Varying a nanobody against a HIRAN domain-containing protein

An isoleucine just short of the target's C-terminus stood out in this binding site: the nanobody packed against it with nonpolar side chains and hydrogen-bonded to its backbone. The target was a HIRAN domain-containing protein from Amphimedon queenslandica. All structures and binding effects described here were computed with a model, not measured.

Target sequence: MAERSQKKERFTLTSVIRGHHVYKRIWTPYMNEKLTATPAEDNPFDKYAVAVMKNEDIVGHIPRKLAKVSWHFIKRGGEIKITVTGKRQKGLGLEVPCEYVFVGSKHMIGKLRNLSLTTIDL

Starting nanobody: EVQLVESGGGLVQPGGSLTLSCAASGSTISGAVMAWYRQAPGKKRELVAGITADGNTRYMDSVKGRFTISRDNAKNSVYLQMNSLRAEDTAVYYCAAVLFGADLDYYWGQGTLVTVSS

Backbone model:
């Protein structure tokens, strides 16, 4: 079903690109580098994996806590833009600081805002 | 690393008001989801209010209409305006920054005590 032709909304989350220790040989992140996200369709280890792409190369993944919502967001016609905001750092493996910018309809973005606020409930 | 310091707690009569402040240092909080939690003696810590980086808010039911969360990203600070305070609002109030990394990463302040008593 086509989206309405109204302006897309944006929602930003500060996060990391995970799994960099796997890809550090082929990718050295730099400040303000722009990357894209693509859902991984046939990943037997992670049903909702979303790959972070530099051109045709996978350079990391969206964190598992965000993976399912990101996967569905893209499948429903949304777009996720990624901006590197720092140097590689320790986390669960090597991680690269970033901002994920979700671009989609008002309805899709509204769901993301609400999810981010309900997910922090203890 | 982020450090959070709460202030503004104290003793107040029922029906009174307080403004809690949370100053962040060591890192900017402009992209984080920020929240206030509270914990009364013998009870679980509970979410009071949350605010997204772009200002969207959520409140626990018992404080809706009485409490207002806000943020000032230029001052790297978060606030909780508490009005029409009740005895059941007595608790230690904690500011938190929540980052969506590999897990949810919570960065807690030390807490500030609010006592609502006649």
């Amino acid at each position: 079903m086509a989206e309405r032709s109204q302006k897309k909304e944006r929602f930003t989350l500060t996060s990391v690109i995970r799994g960099h220790h796997v890809y550090k040989r082929i990718w050295t992140p730099y400040m303000n580098e722009k990357l894209t996200a693509t859902p991984a369709e046939d990943n037997p280890f992670d049903k909702y994996a979303v790959a972070v792409m530099k051109n045709e190369d996978i350079v990391g993944h969206i964190p598992r806590k965000l993976a399912k919502v990101s996967w569905h967001f893209i499948k429903r016609g949304g777009e996720i833009k990624i901006t590197v905001t720092g140097k590689r750092q320790k986390g669960l493996g090597l991680e690269v600081p970033c901002e994920y910018v979700f671009v989609g309809s008002k309805h899709m973005i509204g769901k993301l805002r609400n999810l981010s606020l309900t997910t922090i409930d203890l | 690393e982020v450090q959070l310091v709460e202030s503004g707690g104290g003793l107040v009569q029922p029906g009174g008001s307080l403004t809690l402040s949370c100053a962040a240092s060591g890192s900017t909080i402009s992209g984080a989801v920020m929240a206030w939690y509270r914990q009364a003696p013998g009870k679980k810590r509970e979410l009071v209010a949350g605010i997204t980086a772009d200002g969207n808010t959520r409140y626990m039911d018992s404080v809706k209409g009485r409490f207002t969360i806000s943020r000032d990203n230029a001052k790297n600070s978060v606030y909780l305006q508490m009005n029409s305070l009740r005895a059941e609002d007595t608790a230690v109030y904690y500011c938190a920054a929540v980052l969506f990394g590999a897990d949810l990463d919570y960065y807690w302040g030390q807490g500030t005590l609010v006592t609502v008593s006649s």

Residues are numbered sequentially along each chain, not by an antibody scheme. In the starting model, binder V33, L47 and V98 surrounded that isoleucine, I120. Binder Y37 and Y106 bonded to its backbone and joined R45 and W108 against target L122. Along a target strand, binder G31 and F100 made backbone hydrogen bonds to T14 and S15, respectively, while D54 in CDR2 formed a salt bridge with target R113. This design was the first running best.

Variant 1. Once T to M at position 52 and T to E at position 57 were in the sequence, predicted affinity was far lower. In CDR2, T52 had rested against target F11 and L117, while T57 only grazed L117. The variant could not be placed reliably on the target. Methionine may have been too long for the space, or the new charge poorly tolerated, but the two effects could not be separated.

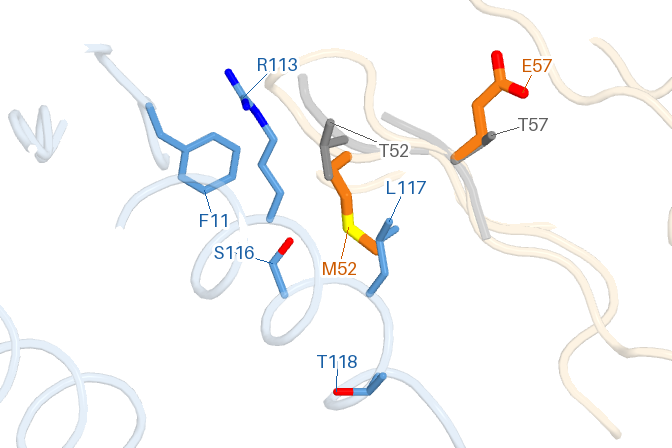
T to M at position 52 and T to E at position 57, laid onto the earlier pose near target F11, R113 and L117, with old side chains gray, new ones orange and target residues blue. The close-ups each come from a single predicted structure, whose polar contacts are dashed; the text counts only contacts that most of the models share.

Variant 2. The variant with I to E at position 51 was built from the running best, and it was predicted to be much the weaker binder. Binder I51 had only brushed target L117, so its contact did not explain the drop, and no dependable complex emerged. This position usually points into a nanobody's core, where a charge could have unsettled CDR2.

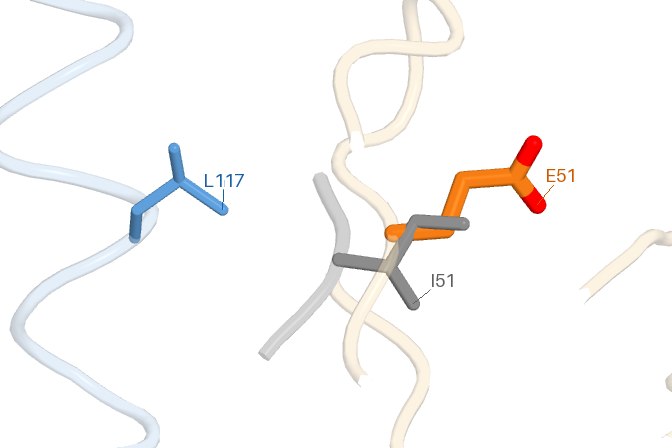
I to E at position 51, beside target L117.

Variant 3. Given T to V at position 57 and F to P at position 100, the variant was expected to fall far short of the running best in binding. F100 in CDR3 had lain against target L13, L66, S116 and T119, with its backbone bonded to S15. Proline has neither an aromatic ring nor a backbone NH, which made it a plausible cause. However, the variant's placement was uncertain, and the valine may also have mattered.

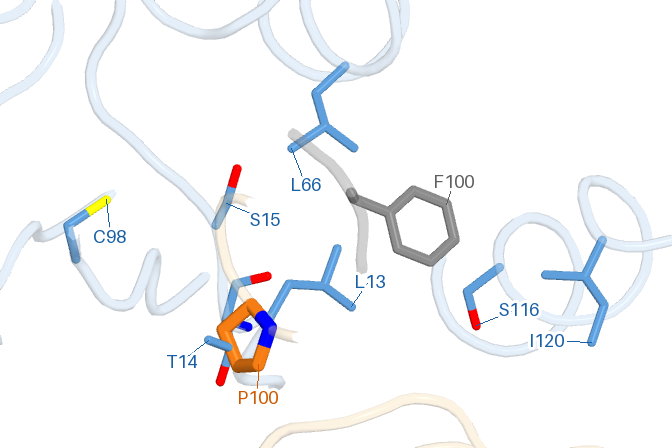
F to P at position 100, laid onto the earlier pose among target L13, S15, L66 and S116.

Variant 4. With G to A at position 31 and Y to L at position 106 in place, computed affinity dropped sharply. G31 in CDR1 had paired backbone to backbone with target T14, and binder Y106 had held target I120 and L122. No trustworthy pose remained. A methyl group may have crowded the strand, and leucine lacked tyrosine's hydrogen-bonding hydroxyl, so either change could have been responsible.

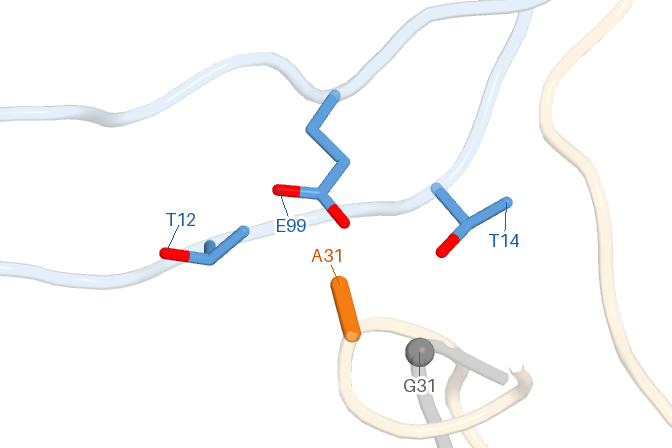
G to A at position 31, near target T12, T14 and E99.

Variant 5. Built from the running best with G to D at position 31 and L to I at position 104, this variant was modelled as a far weaker binder. L104 in CDR3 had touched target T119, and the new contacts could not be established. Isoleucine kept that side chain's size and nonpolar character, whereas aspartate added bulk and charge beside target T14. The aspartate seemed the likelier cause, though it was not tested alone.

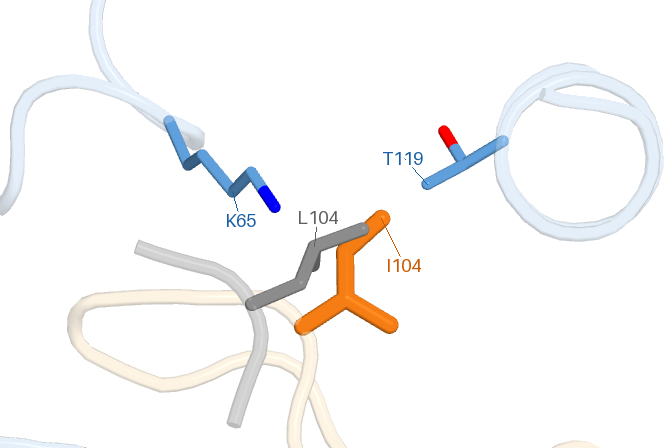
L to I at position 104, near target K65 and T119.

Variant 6. Given Y to W at position 106, the variant was expected to surpass the running best in binding the target. Tryptophan gave up the hydrogen bond to the backbone of target I120, but packed against both I120 and L122. Elsewhere, binder V33, A35 and A53 gained contact with target S116, I120 and F11, respectively. Binder L47 lost its packing with target D121, as did R58 with target L117 and T118. Covering these nonpolar terminal residues with a broader ring appeared to be worth more than the lost bond. This variant became the running best.

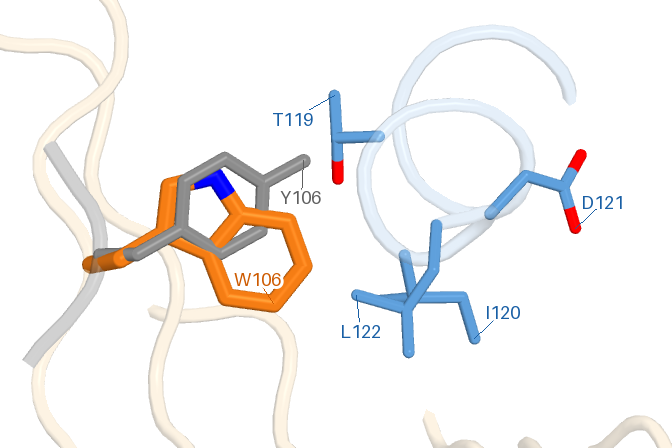
Y to W at position 106, beside target T119, I120, D121 and L122.

Variant 7. Once G to S at position 31 and W to Y at position 106 were introduced, predicted affinity was much lower. The variant gave up the tryptophan that had covered target I120 and L122, and it found no convincing pose. It differed from the starting design only by the serine, which suggested that even a small side chain was unwelcome beside target T14.

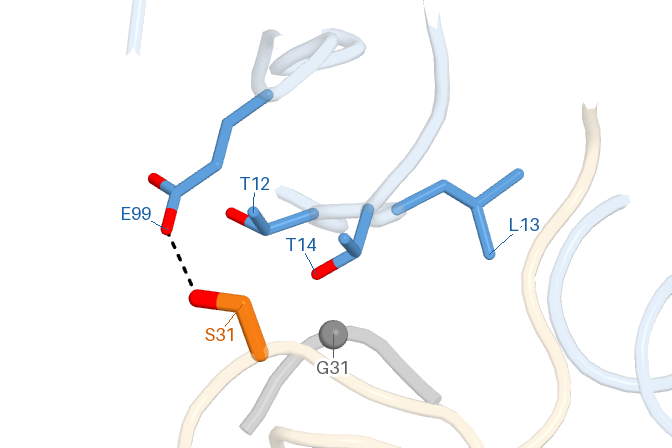
G to S at position 31, near target T12, L13, T14 and E99.

Variant 8. The variant with N to G at position 56 and L to Y at position 99 was made from the running best, and it was the stronger binder in the prediction. Binder N56 had leaned on target R113, whereas glycine only skimmed R113 and L117. Y99 lay against target T14, as leucine had. Binder G31 kept its backbone pairing with T14 but lost another hydrogen bond to it, and binder A53 left target F11. These contacts did not readily explain the gain. Glycine may have eased the CDR2 turn, or tyrosine may have covered T14 better. Both changes were carried forward.

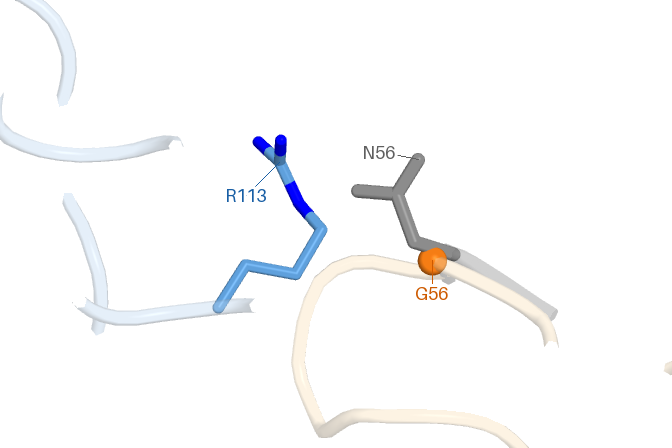
N to G at position 56, beside target R113.

Variant 9. Given W to M at position 106, the variant was expected to fall short of the running best in binding. In that design, W106 had spanned target T119, I120 and L122, but methionine hardly reached L122. Neighbouring contacts shifted too: binder A35 lost target I120 while binder V98 gained it. A thin, flexible side chain apparently could not replace the broad ring, despite being nonpolar.

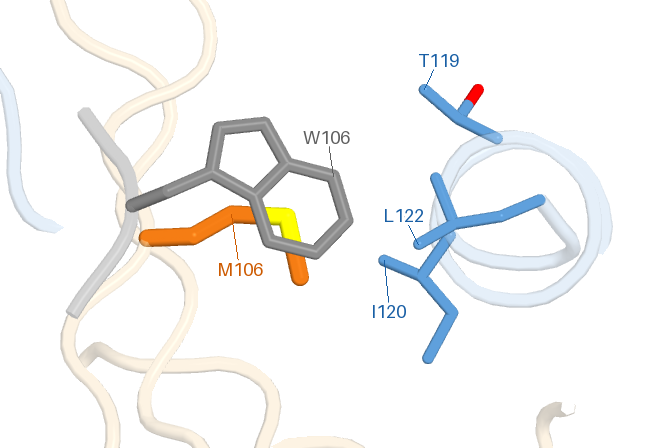
W to M at position 106, near target T119, I120 and L122.

Variant 10. With A to I at position 35 in the sequence, modelled affinity was far lower. The small methyl group of binder A35 had already reached target I120, and the isoleucine variant had no reliable fit. The larger, branched side chain probably took up room that the target's own isoleucine needed.

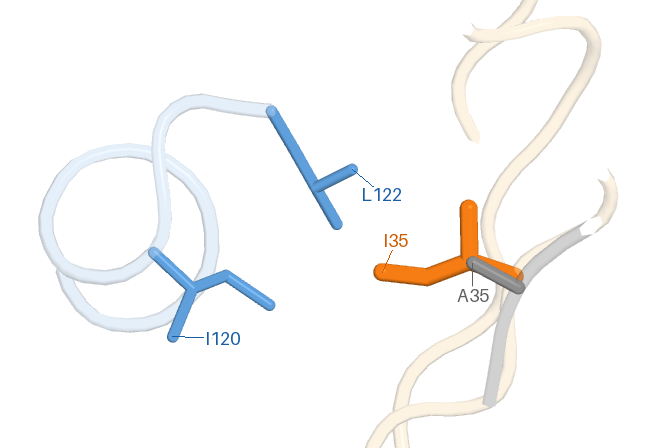
A to I at position 35, near target I120 and L122.

Variant 11. The variant carrying only F to P at position 100 was built from the running best and was predicted to bind far more weakly. Binder F100 had contacted target L13, K65, L66 and T119 and bonded to S15. Proline alone was enough to leave the complex unresolved, presumably by removing aromatic packing, disturbing the backbone bond, or both.

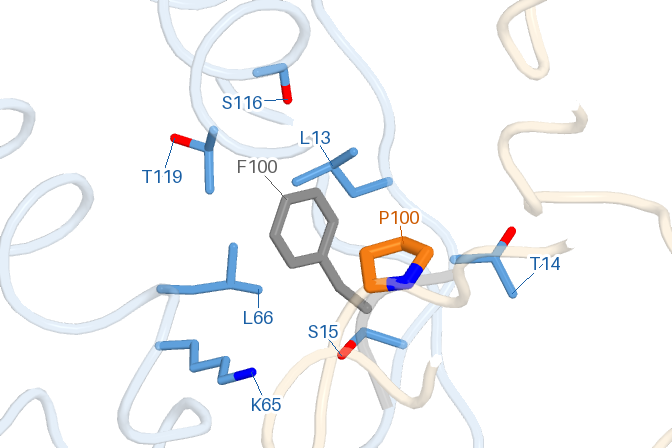
F to P at position 100, among target L13, S15, K65, L66 and T119.

Variant 12. Given G to T at position 31 and G to N at position 56, binding was expected to fall well below that of the running best. Threonine put a branched side chain where the binder's backbone had met target T14, and asparagine restored the earlier residue near target R113. No credible arrangement resulted. Because N56 had been compatible with earlier complexes, suspicion fell mainly on the threonine.

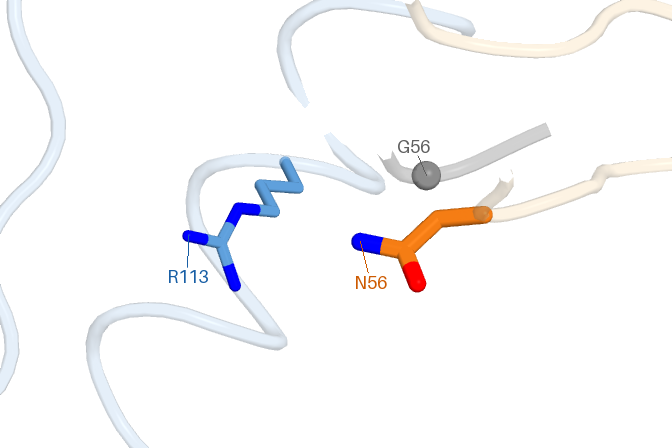
G to N at position 56, beside target R113.

Variant 13. Once V to Y at position 33 and Y to N at position 99 were present, computed affinity fell steeply. Binder V33 had fitted against target S116 and I120, and Y99 against target T14. The model could not settle on a pose. One change may have overfilled a tight space while the other removed useful surface, but their shares were unknown.

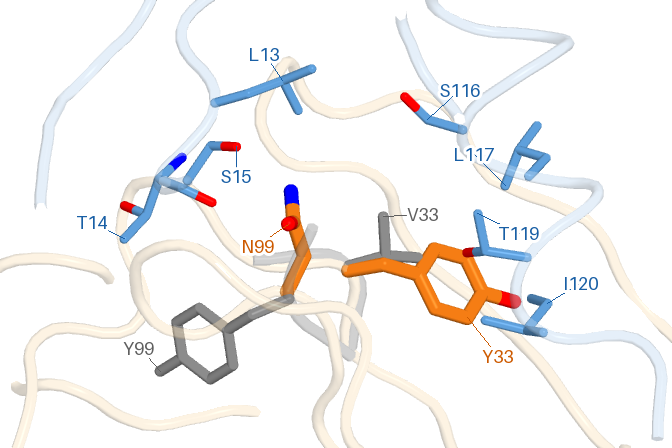
V to Y at position 33 and Y to N at position 99, laid onto the earlier pose near target T14, S116 and I120.

Variant 14. Built from the running best with T to W at position 52 and D to W at position 54, this variant was by far the weaker binder in the model. Both original residues had packed against target F11 and R113, with T52 also reaching L117 and D54 supplying the salt bridge. The new placement was unreliable. The pair of large rings removed the negative charge and probably crowded this patch.

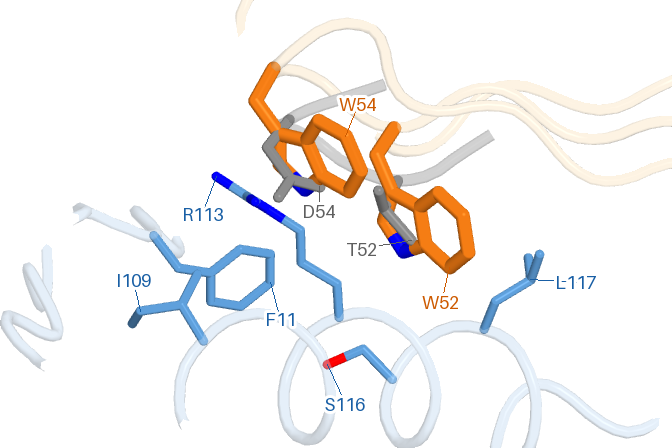
T to W at position 52 and D to W at position 54, near target F11, I109, R113 and L117.

Variant 15. Given T to H at position 52, the variant was expected to trail the running best in binding by a wide margin. No clear binding mode survived, even though binder D54 was retained. As with methionine and tryptophan here, the result suggested that the space among target F11, R113 and L117 suited a compact side chain.

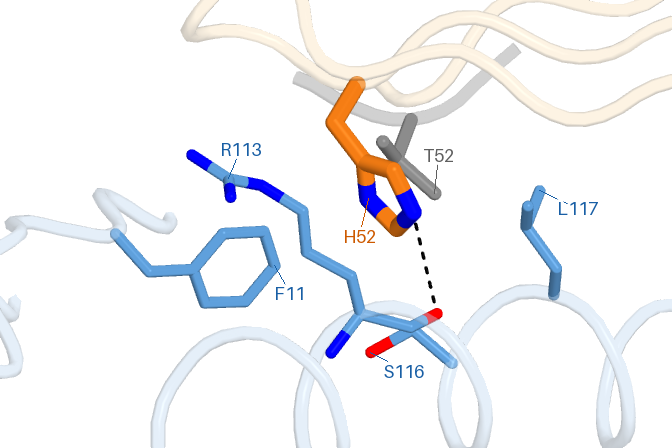
T to H at position 52, among target F11, R113, S116 and L117.

Variant 16. With G to T at position 31 as the only change, predicted affinity was far lower. Threonine still hydrogen-bonded to target T14, but the backbone-to-backbone bond was gone. Contacts also shifted farther away: binder V33 lost target S116, A35 lost target I120, and R58 traded its bond to the backbone of target L117 for packing against T118. Glycine probably allowed a close approach to the strand that positioned the rest of the interface, a reading consistent with the alanine, aspartate and serine variants.

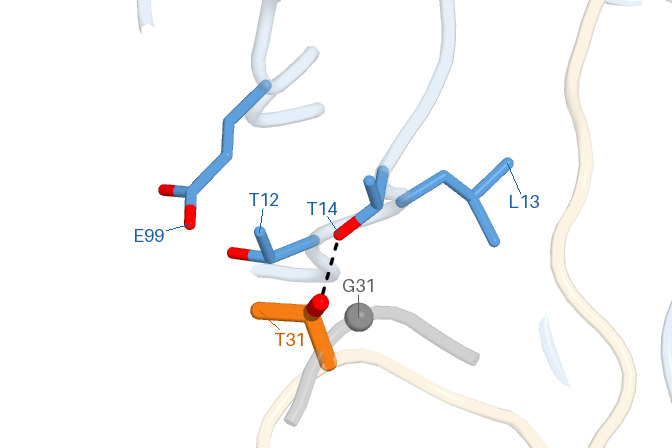
G to T at position 31, near target T12, L13, T14 and E99.

Variant 17. The variant with A to S at position 53 was built from the running best, and it was computed to be the stronger binder. Alanine had made only glancing contact with target T12, whereas serine hydrogen-bonded to its backbone. Binder F100 lost its contact with target K65. The hydroxyl probably helped by satisfying an exposed backbone group while adding little bulk. This variant became the running best.

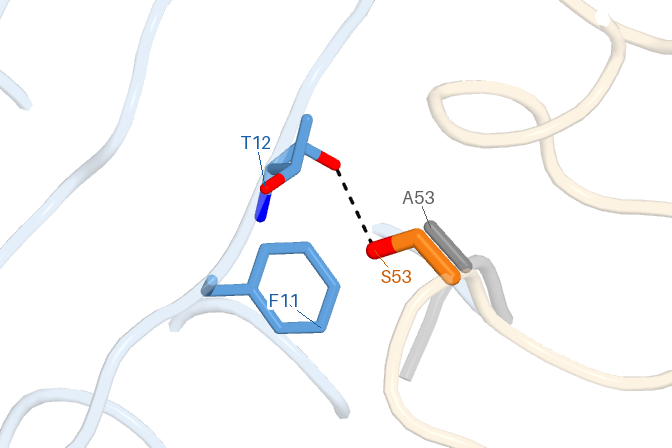
A to S at position 53, beside target F11 and T12.

Variant 18. Given S to K at position 30 and V to Q at position 33, the variant was expected to bind much less well than the running best. Binder S30 had sat at the rim, scarcely meeting target E99, while V33 had packed against target S116 and I120. Without a dependable pose, there was no evidence that lysine paired with E99. A longer, polar glutamine may have suited the valine's space poorly, though neither change was isolated.

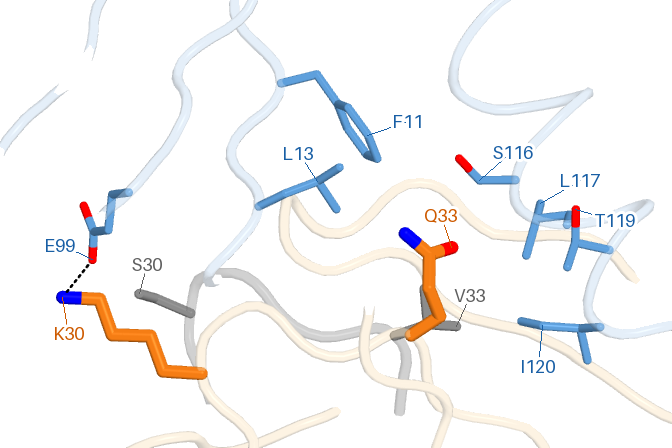
V to Q at position 33 and S to K at position 30, near target E99, S116 and I120.

Variant 19. Once D to Y at position 54 was in the sequence, predicted affinity was much lower. Aspartate had touched target F11 and formed the salt bridge with R113, and the tyrosine variant could not be positioned with confidence. Like tryptophan here, tyrosine was both neutral and bulky, so lost charge pairing and crowding were both plausible causes.

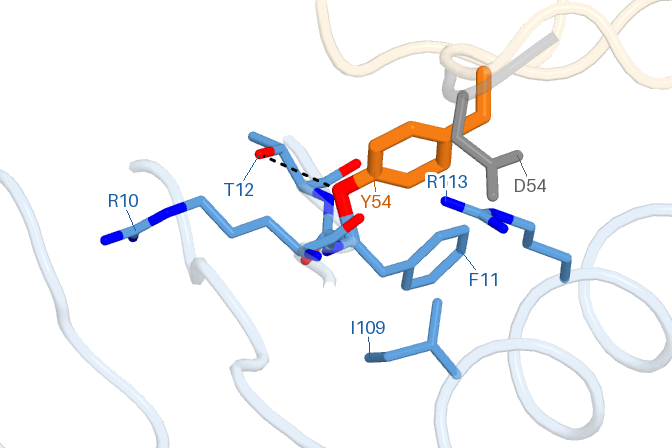
D to Y at position 54, near target F11, I109 and R113.

The best design overall was variant 17, which was predicted to bind far better than the start. It carried A to S at position 53, N to G at position 56, L to Y at position 99 and Y to W at position 106, and its interface was modelled with confidence.

Final nanobody: EVQLVESGGGLVQPGGSLTLSCAASGSTISGAVMAWYRQAPGKKRELVAGITSDGGTRYMDSVKGRFTISRDNAKNSVYLQMNSLRAEDTAVYYCAAVYFGADLDWYWGQGTLVTVSS

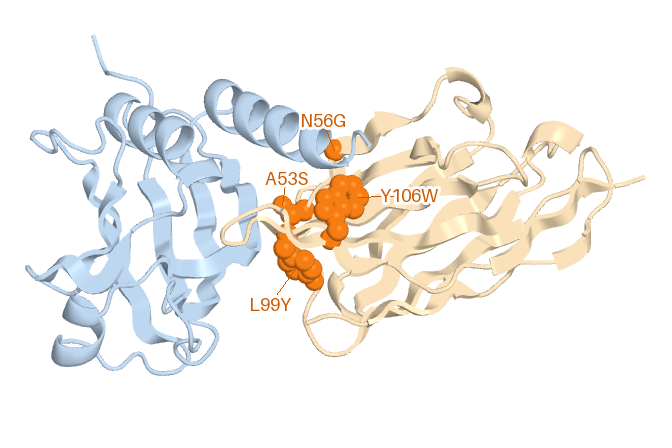
The whole final complex, with the target pale blue, the binder pale orange and the side chains that differ from the start as orange spheres.

Around the target's C-terminal T119, I120 and L122, the predictions favored a closely fitted, largely nonpolar surface. Tryptophan did best among the residues tried at binder position 106, alongside small side chains at 33 and 35 and phenylalanine at 100, which also reached target L13 and L66. The binder's framework completed this surface through Y37, R45, L47 and W108, and binder R58 formed a salt bridge with target D121 in the final model.

Along the target strand from T12 to S15, the predictions favored hydrogen bonds involving the backbone, supplied by glycine at binder position 31, serine at 53 and the main chain of F100. Beside target F11 and R113, they favored a compact threonine at binder position 52 and a negatively charged aspartate at 54. Binder G56 and Y99 were supported only as a pair. The changes to avoid, by these predictions, were a side chain at 31, extra bulk at 35, 52 and probably 33, a buried charge at 51, an aromatic ring in place of the aspartate at 54, proline at 100 and a slimmer side chain at 106.